# Shaping a minibinder against a DUF3788 domain

A lysine in a loop, met from the outset by both acidic and hydrophobic binder side chains, was the most distinctive residue of the site. It belonged to the target, a DUF3788 domain-containing protein from Enterococcaceae. The 65-residue minibinder laid its second helix across the target's strands and held its third against this loop. All structures and binding effects described here were inferred by computation, not observed.

Target sequence: MSLSIFDDKTLMPTDALVERHCNHQQYELWQAIRQLINESYPKITEEWKFYSKKAGWSLVIKSNKRTLIYLIPAQDTIKVNFVFGQKATEVILKENFSVTVQESLKEATSYAEGRPIMFDIVDHEDVDEVRRLLAIKYTN

Starting binder sequence: QETEEEALLKRLYRLVKKAAGKNGKMSAADVTVLYLKFSEILKRAEKNGDPESVLAEIEEDLEEQ

Predicted complex (target, then binder):
């Protein structure tokens, strides 16, 4: 079973396919994140990227060519990835973020390219947390 | 002492790095993100079954690239 529900290298997903394969709440949350980004940041591009058969397709969202976030239409949920540098990590750990985000970041391996985290989006409180993380990503 | 999970994750990281070297188009950020995606799959396999078989499937997946 692939991480993303879209595992066919030859079939790049579309918004219509995401809507068809997600339930109503998942699709609403998916759209809420995309809308938030488009309203908040300049020069937004969205690009579907196929990582492998097991990982599947993810939607990569950039502002002015800089990656902000990865969105994954996963089995039974929406997931997001962030990669944070040291400065952003320090800011996040000083602020009032969820236990999930703080523990994920503390436990992440610090690679030269940053600390990757992944978590589920199950309600609008999670979307609000994404909004706050995006602000830190964008400015650090 | 290294746990079985830690050993599996180290093996996974090496597989992803090796595949990234062969691809030549994978950025350092892409390597990190791909490793994260596979580590999630492997953690689920550990809960539900034999993670060794899932790791072998990941290796085959990377070789088909």
């Amino acid at each position: 079973m692939s991480l993303s529900i879209f595992d066919d290298k030859t079939l790049m997903p579309t918004d219509a396919l995401v809507e068809r394969h997600c339930n109503h709440q998942q699709y609403e949350l998916w759209q809420a994140i995309r809308q938030l980004i488009n309203e908040s940041y300049p020069k937004i591009t969205e690009e579907w990227k196929f990582y492998s058969k097991k990982a599947g397709w993810s939607l990569v969202i950039k502002s002015n060519k800089r990656t902000l976030i990865y969105l994954i239409p996963a089995q039974d949920t929406i997931k997001v990835n962030f990669v944070f540098g040291q400065k952003a990590t320090e800011v996040i750990l000083k602020e009032n973020f969820s236990v999930t985000v703080q523990e994920s970041l503390k436990e992440a391996t610090s690679y030269a390219e940053g600390r990757p985290i992944m978590f589920d989006i199950v309600d609008h409180e999670d979307v609000d947390e994404v909004r706050r993380l995006l602000a830190i990503k964008y400015t650090n | 002492q290294e746990t079985e999970e830690e050993a599996l994750l180290k093996r996974l990281y090496r597989l992803v790095k090796k595949a990234a070297g062969k691809n030549g188009k994978m950025s350092a950020a892409d390597v990190t993100v791909l490793y994260l995606k596979f580590s999630e799959i492997l953690k689920r396999a550990e809960k539900n079954g034999d993670p060794e078989s899932v790791l072998a499937e990941i290796e085959e997946d990377l070789e088909e690239q």

Each candidate was made by mutating the current lead, the best binder up to that point, and was compared with it.

## The lysine loop and the neighbouring strands

The first candidate carried Asp61Ala in helix 3, where the aspartate had hydrogen-bonded to target Ser52 and the backbone of Lys53 and Lys54. Predicted binding after the mutation was far weaker, and it was discarded. The variant could not be placed reliably on the target, but alanine cannot make those side-chain bonds, so an anchor had probably been lost.

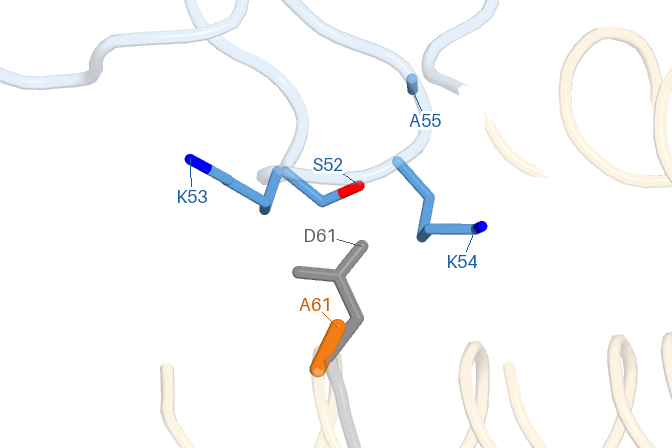
Asp61Ala, laid onto the earlier design's pose beside target Ser52 to Ala55, with the old side chain gray, the new one orange and target residues blue. Here and below, any dashes link polar atoms that lie close in one sampled model; a bond that most other predictions lack is treated as absent in the text.

Lys37Arg and Glu40Ser came together in helix 2. Binder Lys37 had touched target Leu3, Tyr51 and Ala55 and hydrogen-bonded to Ser58 and Asn81, while binder Glu40 had formed a salt bridge with target Lys79 and rested on Met118. In the model, the pair rendered the binder about as sticky as before and was not kept. Arginine preserved both hydrogen bonds, whereas serine only grazed target Met118. New bonds from binder Asp30 to target Tyr51 and Tyr70 may have offset the lost salt bridge.

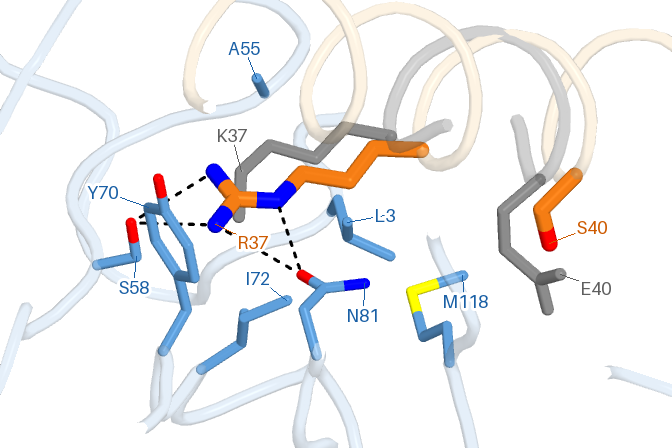
Lys37Arg and Glu40Ser with target Leu3, Ser58, Ile72, Asn81 and Met118.

Ala28Ser and Glu40Phe replaced a helix 2 alanine lying against target Glu113 and the glutamate paired with target Lys79. Together they were predicted to favor binding, and this candidate became the current lead. Serine hydrogen-bonded to target Glu113 as binder Thr32 let go of it, and phenylalanine settled against target Leu3, Lys79 and Met118. The ring plausibly suited that largely nonpolar surface, although neither mutation was tested alone.

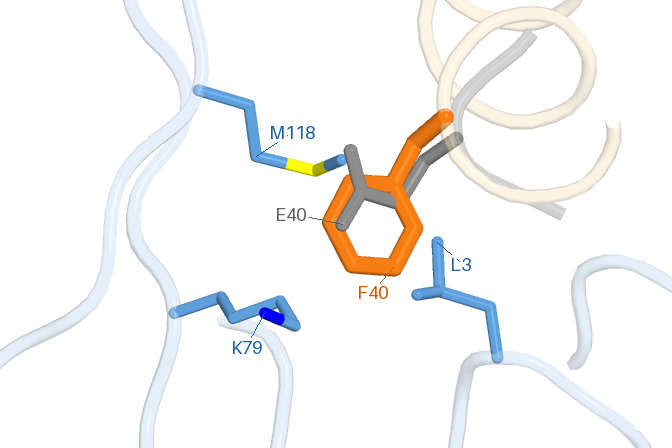
Glu40Phe with target Leu3, Lys79 and Met118.

Ile41Leu altered a helix 2 residue that leaned on target Lys54. Bearing this substitution, the binder was expected to bind more strongly, and the mutation was carried forward. Leucine kept that contact and also reached target Leu3, probably because its branch lies one carbon farther from the backbone.

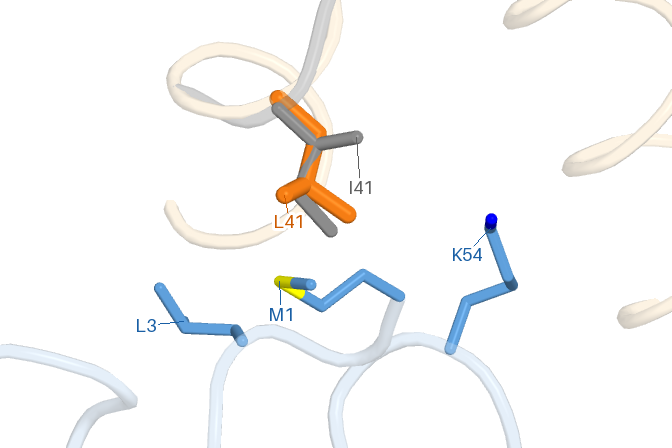
Ile41Leu with target Met1, Leu3 and Lys54.

The next candidate combined Tyr35Ile, Lys37Pro and Asp61Glu. In helix 2, the tyrosine had touched target Tyr111, and the lysine target Leu3, Tyr51, Ala55 and Ser58; the aspartate had held the lysine loop. Relative to the current lead, computed affinity was greatly lowered, and all three were dropped. Isoleucine still met target Tyr111, but proline retained only Ala55, and glutamate kept just the backbone bond to Lys54 among the loop hydrogen bonds. Proline may have strained the helix, and glutamate may have been too long, but their effects could not be separated.

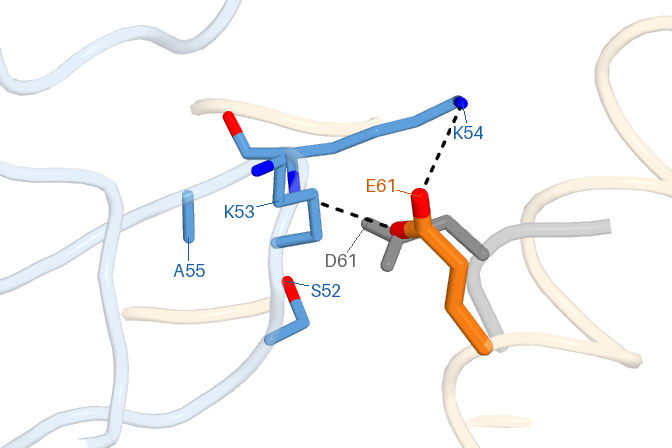
Asp61Glu with target Ser52, Lys53, Lys54 and Ala55.

Phe38Arg replaced a helix 2 ring that only brushed target Ser52, Lys54 and Ala55. The predicted affinity of this variant came out far behind that of the current lead, which stood. No dependable bound arrangement emerged, so repulsion between arginine and the loop's lysines remained a conjecture.

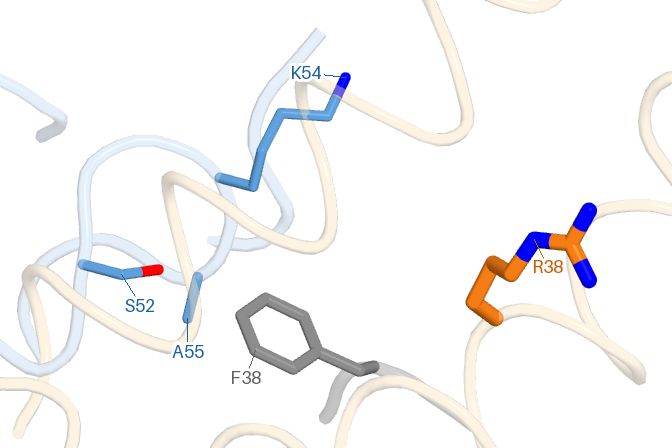
Phe38Arg, laid onto the earlier design's pose, with target Ser52, Lys54 and Ala55.

## The central asparagine and the flanking tyrosines

Tyr13Phe in helix 1 accompanied Thr32Ile and Lys37Gln in helix 2. The tyrosine had contacted target Tyr111, the threonine target Tyr111 and Pro116, and the lysine target Leu3, Tyr51, Ala55 and Ser58. Modelled binding after these mutations was stronger, and all three entered the current lead. Phenylalanine stayed on target Tyr111, isoleucine added Val83 and Glu113, and glutamine lay against Leu3 and Ile72 while hydrogen-bonding to Asn81. Broader nonpolar contact and the removal of a charge from the interface could each have helped.

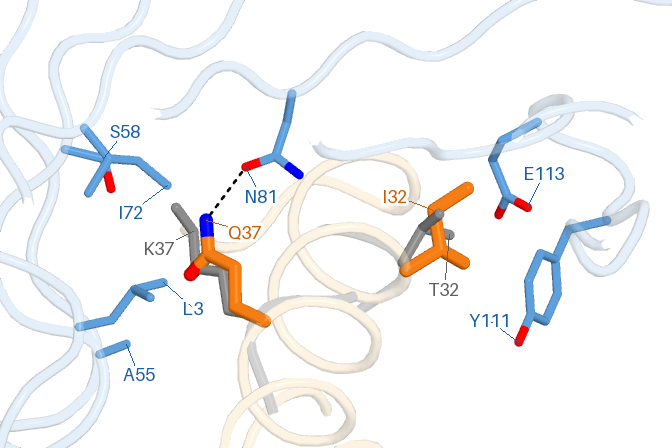
Lys37Gln and Thr32Ile with target Leu3, Ile72, Asn81, Tyr111 and Glu113.

Lys25Asp reversed the charge of a binder loop residue that skimmed target Lys49 and Tyr51. In the prediction, it left the binder hardly more or less sticky, and it was not adopted. A backbone hydrogen bond to target Tyr51 appeared, while binder Gln65 lost contact with that tyrosine, perhaps an even exchange.

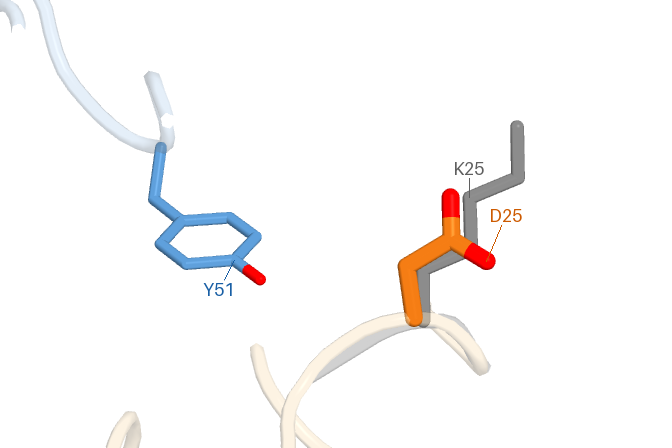
Lys25Asp with target Tyr51.

Leu36Asp changed a helix 2 residue that covered target Pro116, Ile117 and Met118. The mutation had a roughly neutral influence on computed binding, and leucine was retained. Aspartate kept target Pro116 and hydrogen-bonded to Asn81, which may have compensated for the lost hydrophobic contact.

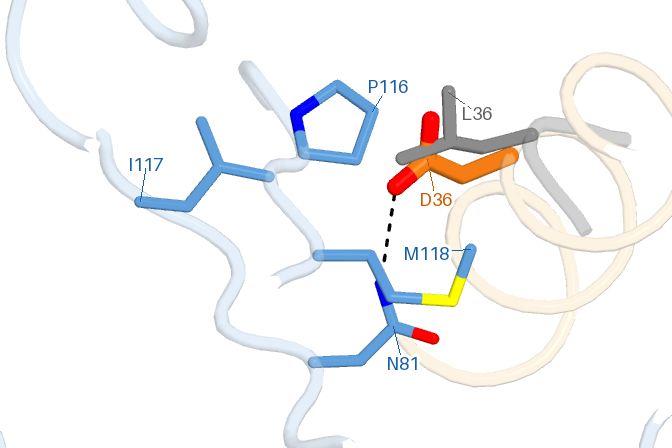
Leu36Asp with target Asn81, Pro116, Ile117 and Met118.

Val33His, one helical turn away, replaced a valine seated on target Tyr70 and Asn81. With histidine there, the binder was predicted to bind less strongly, so valine stayed. The ring reached target Tyr51, Tyr70 and Ile72 and hydrogen-bonded to Ser58 and Asn81, but binder Gln37 lost its own bond to target Asn81. Competition for that partner, or the cost of burying a polar ring, may have outweighed the added contacts.

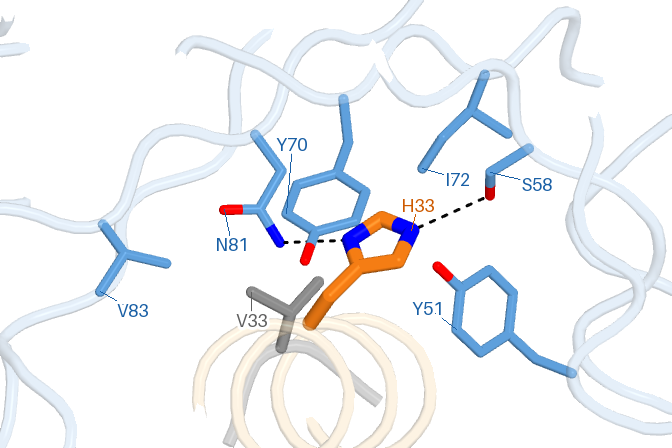
Val33His with target Tyr51, Ser58, Tyr70, Ile72 and Asn81.

## The edges of the interface

Phe38Leu in helix 2 was paired with Val54Glu in helix 3. The phenylalanine by then rested on target Ser52 and Ala55, while the valine scarcely reached target Lys54. Relative to the current lead, predicted affinity was raised, and both mutations were kept. Leucine lay against target Lys54 and Ala55, and the new glutamate formed a salt bridge with the same lysine. The pair seemed to suit both its hydrocarbon stem and its charged tip, though neither mutation could be credited alone.

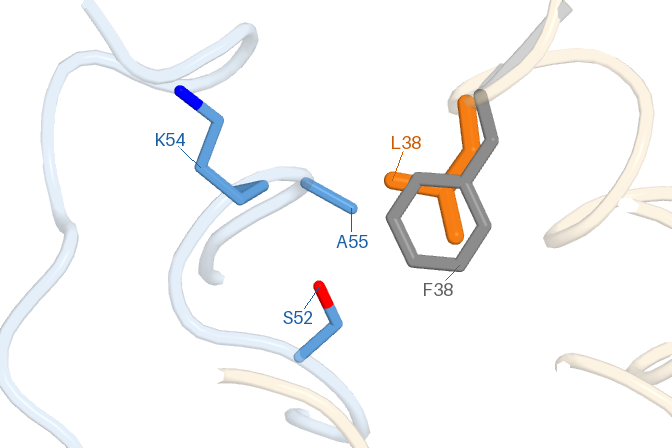
Phe38Leu with target Ser52, Lys54 and Ala55.

Lys25Asp was then tried with Val31Ala. The lysine had grazed target Tyr51, and the helix 2 valine had no lasting target contact. The computed affinity of this variant came out about even, leaving the current lead in place. The backbone bond to target Tyr51 returned and alanine found no steady partner, suggesting that neither side chain mattered much.

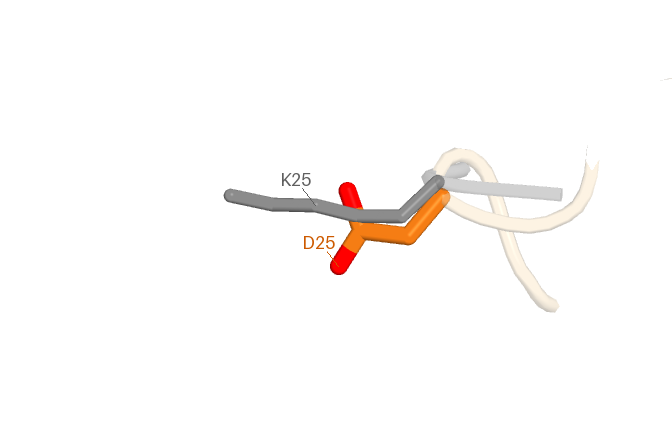
Lys25Asp, with no target residue near enough to be drawn.

Ala29Glu lengthened a helix 2 residue in faint contact with target Tyr70 and Glu113. Predicted binding afterwards was about the same, and alanine remained. Glutamate met target Val83 and formed a salt bridge with Lys137, gains possibly cancelled by the cost of stripping water from the charges.

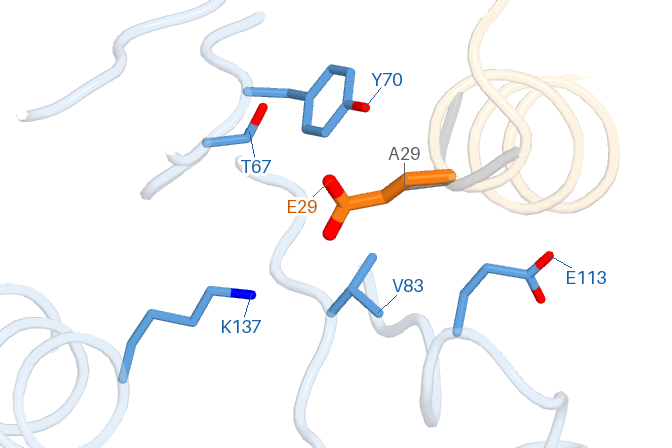
Ala29Glu with target Tyr70, Val83, Glu113 and Lys137.

Ser28Gly removed the side chain that hydrogen-bonded to target Glu113. As modelled, it made the binder scarcely more or less sticky and was set aside. Glycine only brushed that glutamate, which suggested that the bond had contributed little.

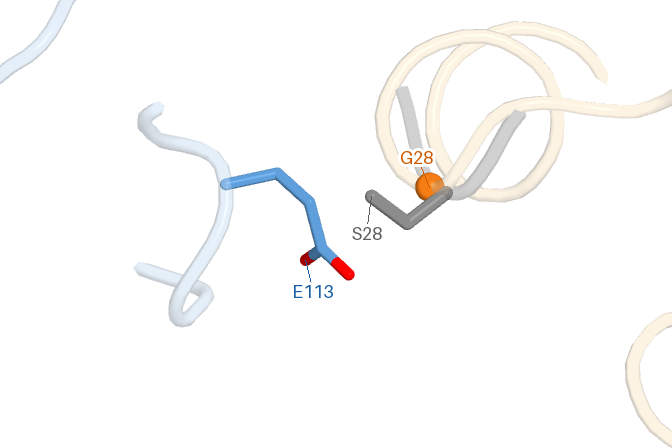
Ser28Gly with target Glu113.

Tyr35Leu and Leu41Ile changed a tyrosine by then only lightly touching target Tyr111 and a leucine lying on target Leu3 and Lys54. These helix 2 mutations were predicted to disfavor binding and were rejected. The new leucine contacted target Tyr111 and isoleucine kept both partners, but binder Leu38 lost target Ala55, and binder Asp61 lost its packing against target Lys54. The result agreed with the earlier preference for leucine at position 41, although Tyr35Leu may have contributed.

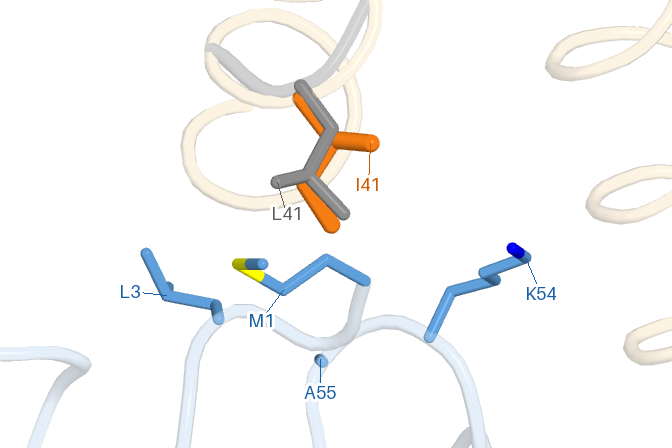
Leu41Ile with target Met1, Leu3, Lys54 and Ala55.

Arg11Glu was combined with Ser28Gly and Ala29Glu. The helix 1 arginine had no persistent target contact, the serine bonded to target Glu113, and the alanine skimmed target Tyr70 and Glu113. Bearing all three, the binder was expected to bind with essentially unchanged strength, and none was kept. The bond to target Glu113 again disappeared, the Val83 contact and Lys137 salt bridge reappeared, and binder Glu11 found no partner. All three positions appeared tolerant.

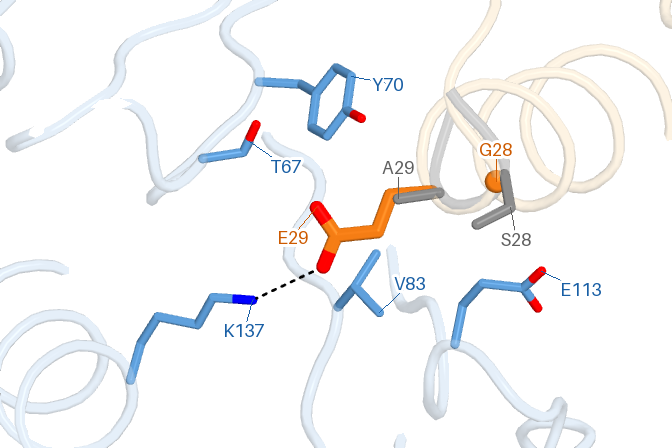
Ala29Glu and Ser28Gly with target Tyr70, Val83, Glu113 and Lys137.

## The interface as a whole

The best design overall was the candidate that introduced Phe38Leu and Val54Glu, having inherited Tyr13Phe, Ala28Ser, Thr32Ile, Lys37Gln, Glu40Phe and Ile41Leu. Its predicted binding was far stronger than that of the start, and its interface was modelled with confidence.

Final binder sequence: QETEEEALLKRLFRLVKKAAGKNGKMSSADVIVLYLQLSFLLKRAEKNGDPESELAEIEEDLEEQ

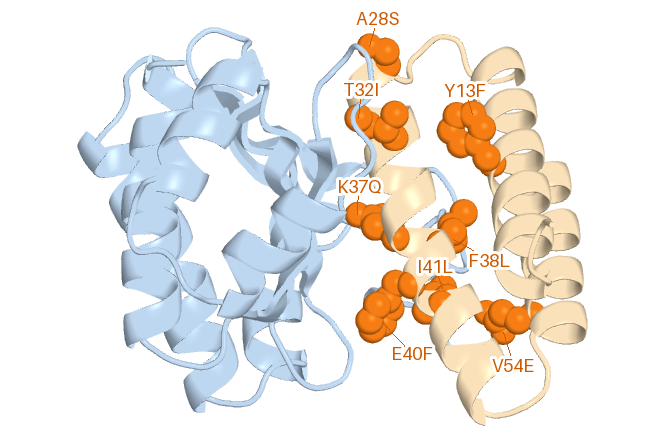
The whole final complex, with the target pale blue, the binder pale orange and side chains that differ from the start as orange spheres.

At the target's lysine loop, the predictions favored a short hydrogen-bonding aspartate at binder position 61, with leucines at 38 and 41 and glutamates at 54 and 57 surrounding target Lys54. Across the strands, they favored a compact valine at binder position 33 and, as parts of combined changes, hydrophobic isoleucine at 32, phenylalanine at 40 and a neutral glutamine at 37 bonded to target Asn81.

They disfavored alanine at binder position 61, arginine at 38, histidine at 33 and isoleucine at 41, as well as the combination that put proline in helix 2 and glutamate at 61. Position 36 accepted either leucine or aspartate, and the polar contacts gained or lost at 25, 28 and 29 in the later candidates made little predicted difference.